# Designing a nanobody against a bacterial response regulator

Target, a bacterial response regulator: MKKILVVEDDPVNQMILMDFLAANGYQTIAAASGPEGIEQFDKTGPDLCLVDVQLPRKNGFELVREIKSRGTSTPVLLMSAVYTDQDQSTRTVQLGTLADGYLTKPFDLVYLLAQVRQLLGEASG

Starting nanobody, numbered sequentially along its chain: QVQLQESGGGLVQPGGSLRLSCAASGSTSSIAVTGWYRQAPGKQREQVATISPLGRTKYADSVKGRFTISRDNAKNTVYLQMNSLKPEDTAVYYCNAYLLKRLLDTTESWGQGTQVTVSS

Co-folded model of the target and the binder:
Amino acid sequence: MKKILVVEDDPVNQMILMDFLAANGYQTIAAASGPEGIEQFDKTGPDLCLVDVQLPRKNGFELVREIKSRGTSTPVLLMSAVYTDQDQSTRTVQLGTLADGYLTKPFDLVYLLAQVRQLLGEASG
Amino acid sequence: QVQLQESGGGLVQPGGSLRLSCAASGSTSSIAVTGWYRQAPGKQREQVATISPLGRTKYADSVKGRFTISRDNAKNTVYLQMNSLKPEDTAVYYCNAYLLKRLLDTTESWGQGTQVTVSS
């Protein structure tokens, strides 16, 4: 059973994502901040990370950088609101490209599942 | 459309217990999270506890260890067992539901509220 780390500070969205992924056959691990996210990543060794860009104390782009710095091949899927002109700085764009994919909020949960399966190398259908 | 009906409130002495019920009707398959909130006079409404259809729970720090949220899926009902009640738990308790179909973009439905009074 594949493990998915969900890093989301909104407790309702976190519950919804955890329930949805668990109902579709994944073990789920929660974190509500960037620091907790890296702690749970190191502790549990997930097979995929689903990370909200907007997190307290550390944004999700910085969390992707920290995860990838572990030398891991673990896929990271970002969840984000639409980028603004101020979000298109060279550093923000470079950090965003470290992720293995992204979802623009609000997104379709069925589409989330398809992206997760693709990144985990699971056959569609 | 989801309708929520609370029950079980009342007057209780400090240290006592009450069990609140929230019965849901209508399009209940759209409920993604059900919760209890409370509002004391002159204060803002605050989250007390939430539960998902798969049984994931979350509690406010002020009630951890004293309150338990649970669900009966067959009855579309969520319960709040409140033990070791204190005067500061006095409030109107509201049930709410976060409704979801396919997009991660919820709407809310609220009950009318039930009064809990803890008097010394």
């Amino acid at each position: 059973m594949k493990k998915i780390l969900v890093v989301e500070d909104d407790p309702v969205n976190q519950m919804i994502l955890m329930d949805f992924l668990a109902a579709n056959g994944y073990q789920t691990i929660a974190a509500a901040s960037g620091p907790e996210g890296i702690e749970q990543f190191d502790k549990t060794g997930p097979d995929l990370c689903l990370v909200d860009v907007q997190l307290p104390r550390k944004n999700g782009f910085e969390l992707v950088r920290e995860i990838k710095s572990r030398g891991t091949s673990t896929p990271v899927l970002l969840m984000s609101a639409v980028y603004t002109d101020q979000d298109q700085s060279t550093r923000t764009v470079q950090l965003g490209t470290l992720a293995d994919g992204y979802l623009t909020k609000p997104f379709d949960l069925v589409y989330l599942l398809a992206q997760v399966r693709q990144l985990l190398g699971e056959a569609s259908g | 459309q989801v309708q929520l009906q609370e029950s079980g409130g009342g007057l209780v002495q400090p240290g006592g217990s009450l069990r609140l019920s929230c019965a849901a009707s209508g399009s209940t398959s759209s409920i993604a999270v059900t919760g209890w909130y409370r509002q004391a006079p002159g204060k803002q409404r605050e989250q007390v506890a939430t539960i998902s259809p798969l049984g994931r729970t979350k509690y406010a720090d002020s009630v951890k260890g004293r309150f338990t949220i649970s669900r009966d899926n067959a009855k579309n009902t969520v319960y709040l067992q409140m033990n070791s009640l204190k005067p500061e738990d006095t409030a109107v308790y509201y049930c709410n539901a976060y409704l979801l179909k396919r997009l991660l973009d919820t709407t809310e439905s609220w009950g009318q509220g039930t009064q809990v009074t803890v008097s010394s």

However plausible they look, all structures and binding effects here are computed, not measured.

## The CDR2 and CDR3 loops

Q: The binder's L54 contacts target D19, L100 rests on I16, R102 forms a salt bridge with D108, and L104 lies against N13, I16, L17 and F107. What does L54F+L100I+R102I+L104F do?

A: It ranks far lower than the start, with no reliable pose. Losing the salt bridge while reshaping three leucine contacts may be too disruptive.

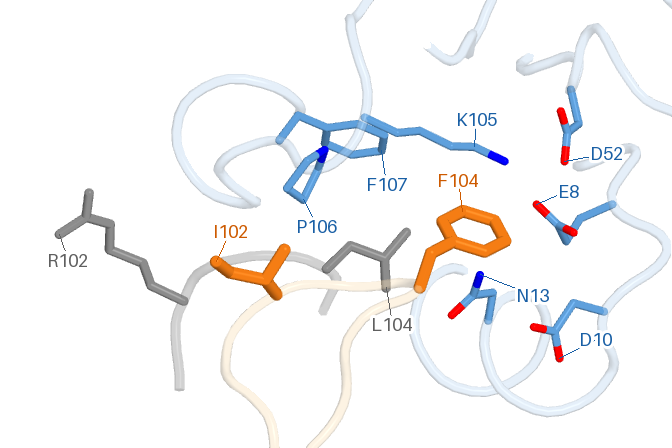
L104F and R102I overlaid on the earlier pose near target N13, P106 and F107, with old side chains gray, new ones orange and target residues blue. These views use one predicted model apiece and draw its polar contacts as dashes; a bond that most other predictions lack is treated as absent in the text.

Q: The binder's R56 packs against target M15 and M18, pairs with D19, and hydrogen-bonds to T28 and the M18 backbone. Its neighbors I51, P53 and T57 only graze the target. How does I51L+P53G+R56E+T57S fare?

A: It underperforms badly in silico and finds no settled pose. Glutamate would plausibly repel target D19, though no mutation is isolated.

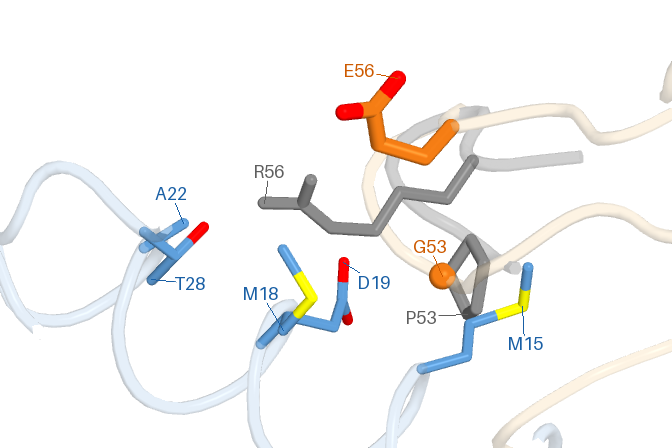
R56E and P53G beside target M18, D19 and T28.

Q: The binder's Y98 touches target V12, and L103 touches F107 and D108. What happens when these change along with R56 and L104, in R56W+Y98H+L103S+L104F?

A: This variant is predicted to weaken binding. W56 packs against target M18 and D19 without arginine's polar bonds, and S103 makes little contact. H98 keeps V12 and F104 adds L109, while the binder's R102 loses its backbone bond to L109. The lost bonds probably outweigh the added packing.

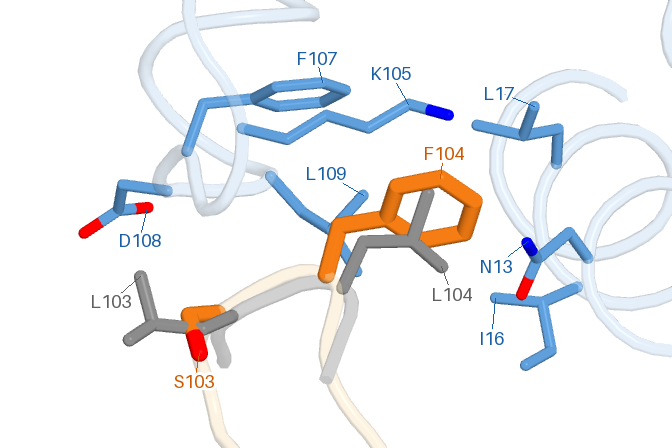
L104F and L103S near target L17, F107 and L109.

Q: The binder's S52 touches target M15 and hydrogen-bonds to D19, while T106 brushes I16. With L54 and L103 also changing, what comes of S52F+L54E+L103V+T106I?

A: A much weaker binder is expected, and its placement is uncertain. Phenylalanine cannot supply serine's side-chain hydrogen bond, and E54 would bring negative charge near target D19.

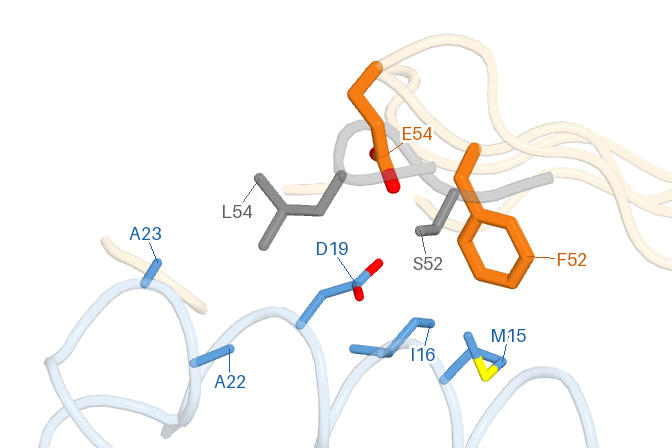
S52F and L54E beside target M15, I16 and D19.

Q: The binder's L100, L103 and L104 together cover target I16, L17 and F107, and I51 skims M15. What about I51T+L100F+L103R+L104F?

A: It ranks far lower, without a dependable model of the complex. Two rings and a new charge may be too much for this hydrophobic patch.

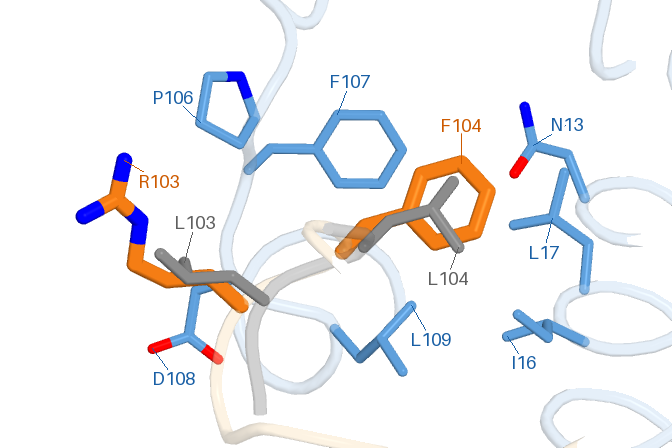
L104F and L103R near target I16, L17 and F107.

Q: The binder's S52 and P53 face target D19, R102 pairs with D108, and L104 packs against F107. What is predicted for S52D+P53R+R102K+L104H?

A: The mutations are expected to hurt greatly, and no convincing pose emerges. An aspartate facing target D19 and a polar histidine in the hydrophobic patch are both suspects.

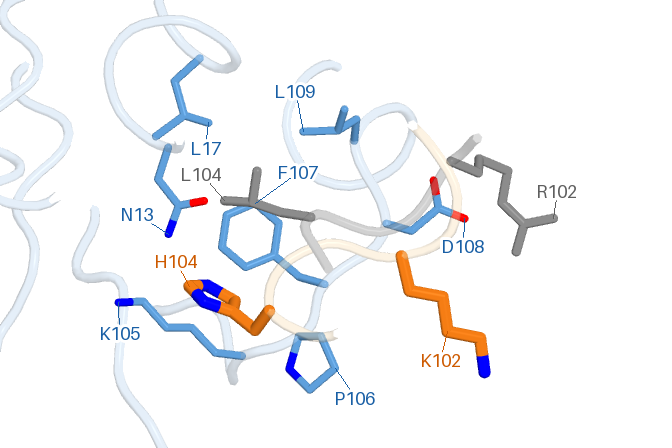
L104H and R102K overlaid on the earlier pose near target N13, F107 and D108.

## Individual side chains in CDR3 and CDR2

Q: The binder's L103 sits against target F107 and D108. What does L103I do alone?

A: It ranks far lower, so the start remains the best design so far. I103 packs against target L17, F107 and L109 and forms a backbone hydrogen bond with F107. These contacts look reasonable and do not explain the drop.

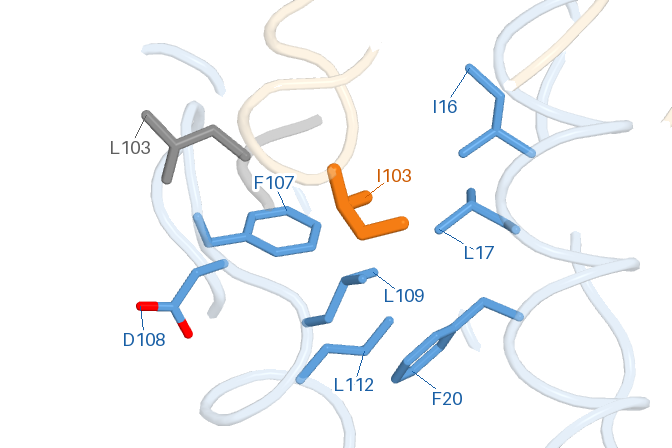
L103I near target L17, F107 and L109.

Q: The binder's P53 has only a glancing contact with target D19. How does P53R fare alone?

A: It is predicted to strengthen binding and is carried forward in the best design so far. R53 makes a backbone hydrogen bond to target D19. Proline has no backbone NH to donate, so the gain may owe more to removing proline than to adding charge. The earlier variants that replaced P53 had other mutations that could mask this benefit.

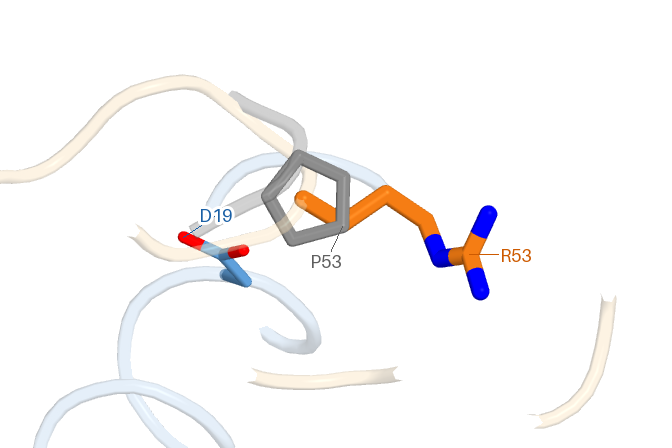
P53R beside target D19.

Q: The binder's K58 rests on target P11. What does K58I do to the P53R design?

A: It underperforms in silico and is dropped. I58 keeps target P11 and adds M15, but the binder's distant R102 loses its packing against D108. The branched side chain may nudge the whole nanobody.

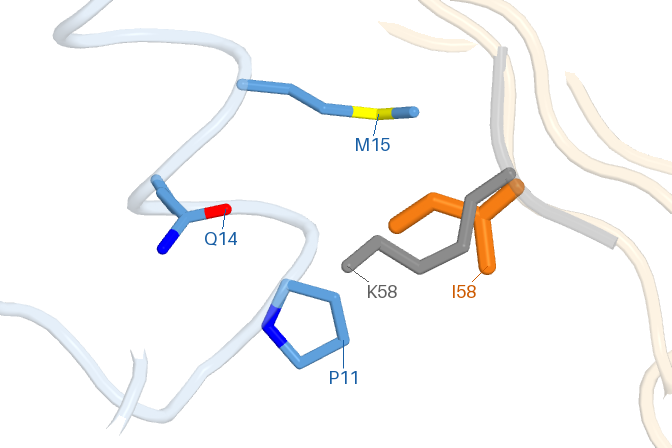
K58I near target P11, Q14 and M15.

## CDR3 and the neighboring loops

Q: The binder's Y98 touches target V12, while R102, L103 and D105 line the loop from P106 to L109. What follows from Y98D+R102K+L103I+D105S?

A: The variant ranks far below the P53R design and has no trustworthy pose. L103I already fared poorly alone, and a charged aspartate may be a poor neighbor for target V12.

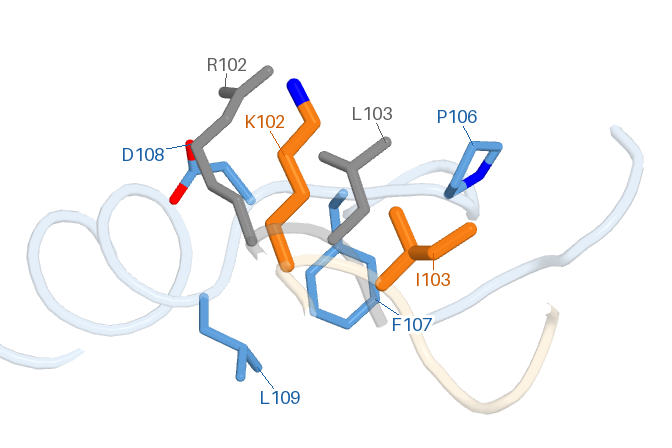
L103I and R102K along target P106, F107, D108 and L109.

Q: The binder's A32 touches target I16, R56 and R102 pair with D19 and D108, and L104 lies against F107. How does A32I+R56I+R102L+L104W compare?

A: It is expected to be a far weaker binder, and cannot be placed with confidence. Both salt bridges become impossible, and the bulkier residues at 32 and 104 may not fit.

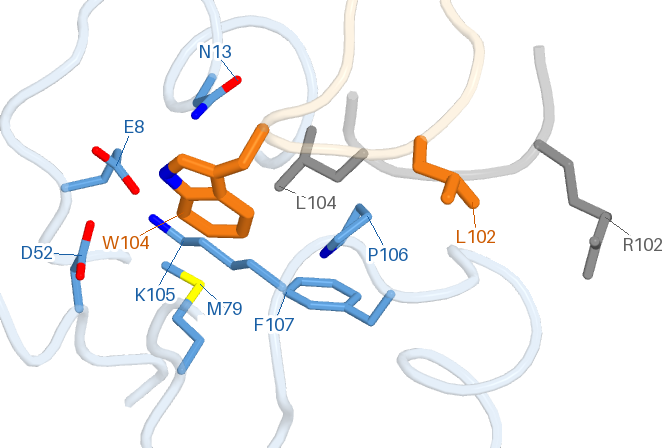
L104W and R102L overlaid on the earlier pose near target N13, M79 and F107.

Q: With A32 against target I16 and R102, L103 and L104 gathered around target F107 and D108, what does A32L+R102Y+L103F+L104F do?

A: It underperforms by a wide margin in silico, leaving the pose unresolved. Three consecutive aromatic residues could crowd CDR3, and leucine may be too large at 32.

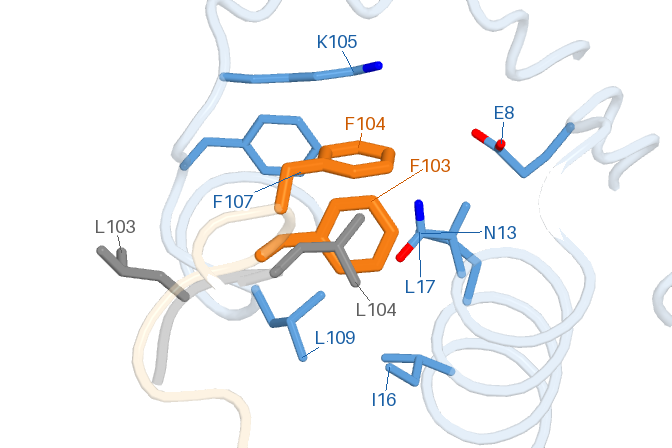
L104F and L103F near target I16, L17 and F107.

## Contacts with the target's helix and loop

Q: The binder's R56 still bonds to target M18, D19 and T28. What is the effect of R56P alone?

A: It is predicted to weaken binding sharply, and no credible pose remains. Proline cannot make arginine's side-chain bonds and may also distort CDR2. Every variant replacing R56 ranks lower, which suggests that this arginine is an anchor.

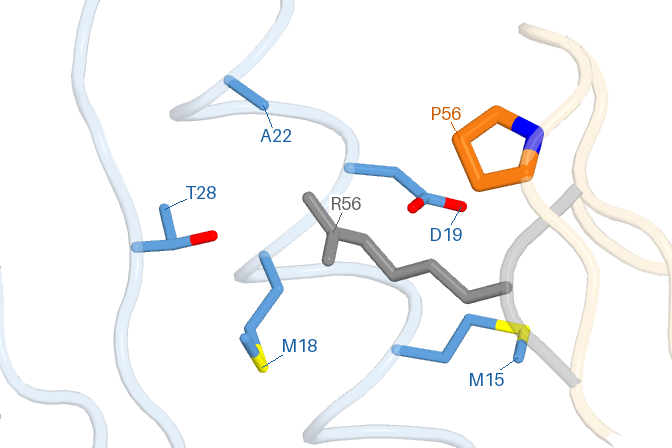
R56P near target M18, D19 and T28.

Q: The binder's K58 touches target P11, L103 touches P106, F107 and D108, and L104 touches N13, I16, L17 and F107. Binder E108 has no lasting contact. What about K58Y+L103I+L104F+E108Q?

A: It outperforms the P53R design in silico, and all four mutations join the best design so far. Y58 keeps target P11, and Q108 still makes no stable contact.

I103 packs against target L17, F107 and L109 and takes over the backbone bond to F107 from position 104. F104 now reaches target E8, N13, M79, K105, P106 and F107. The binder's R102 gains packing against P106 and F107, but loses its D108 salt bridge and its backbone bond to L109.

CDR3 appears to shift, with isoleucine taking the old leucine's place and phenylalanine filling an adjacent site. That could explain why L103I fares poorly alone, and why L104F accompanies lower rankings with other partners. Still, no single mutation can be credited.

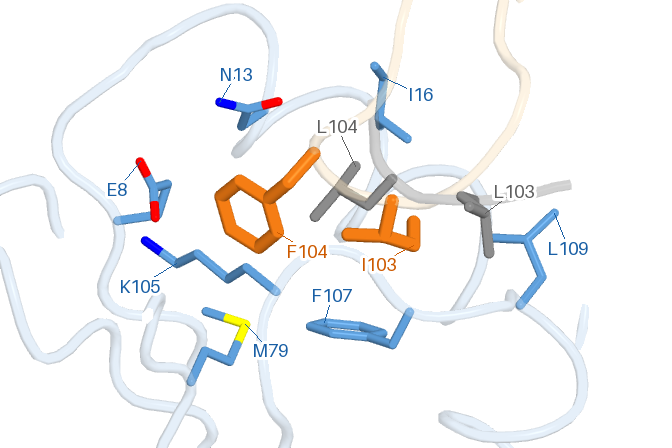
L104F and L103I near target E8, N13, M79, F107 and L109.

Q: The binder's Y98 packs against target V12. What does Y98Q do?

A: It ranks about level and is not kept. Q98 also packs against V12, so the ring seems dispensable.

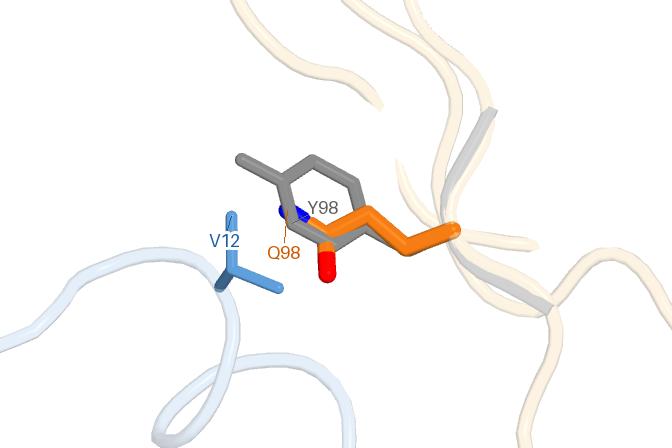
Y98Q beside target V12.

## What this target wants from a binder

The best design overall carries P53R+K58Y+L103I+L104F+E108Q. It ranks far higher than the start and has a confidently modelled interface.

Final sequence: QVQLQESGGGLVQPGGSLRLSCAASGSTSSIAVTGWYRQAPGKQREQVATISRLGRTYYADSVKGRFTISRDNAKNTVYLQMNSLKPEDTAVYYCNAYLLKRIFDTTQSWGQGTQVTVSS

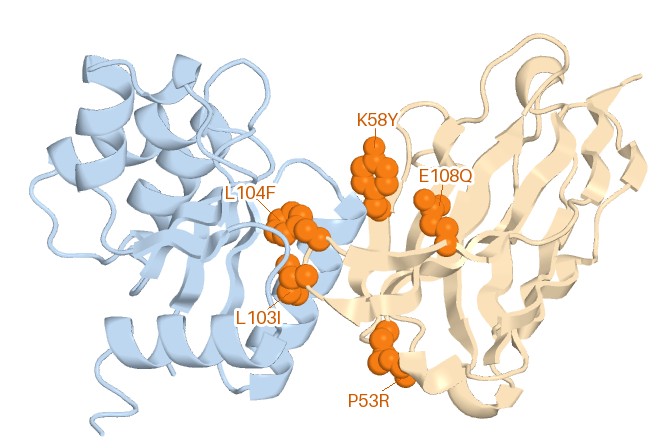
The final complex, with the target pale blue, the binder pale orange and side chains that differ from the start as orange spheres.

Around target D19, the predictions favor hydrogen-bond donors: the binder's S52, the backbone at 53 and 54, and above all R56, which also reaches M18 and T28. They argue against proline at 53 or 56. Acidic residues at 52, 54 or 56 appear only in much lower-ranked combinations.

Along the target's helix from P11 to I16, the favored design packs with A32, V33, T50, Y58, Y98 and L100. Glutamine serves about as well at 98, whereas isoleucine at 58, or enlarging A32 alongside other mutations, is expected to hurt.

Around target F107, the predictions favor hydrophobic I103 and aromatic F104 as they occur together in the final design, with R102 and D105 packing alongside. The salt bridge to target D108 appears expendable in that arrangement, although every variant replacing R102 ranks far lower. The predictions discourage L103I on its own and loading CDR3 with several bulky side chains at once.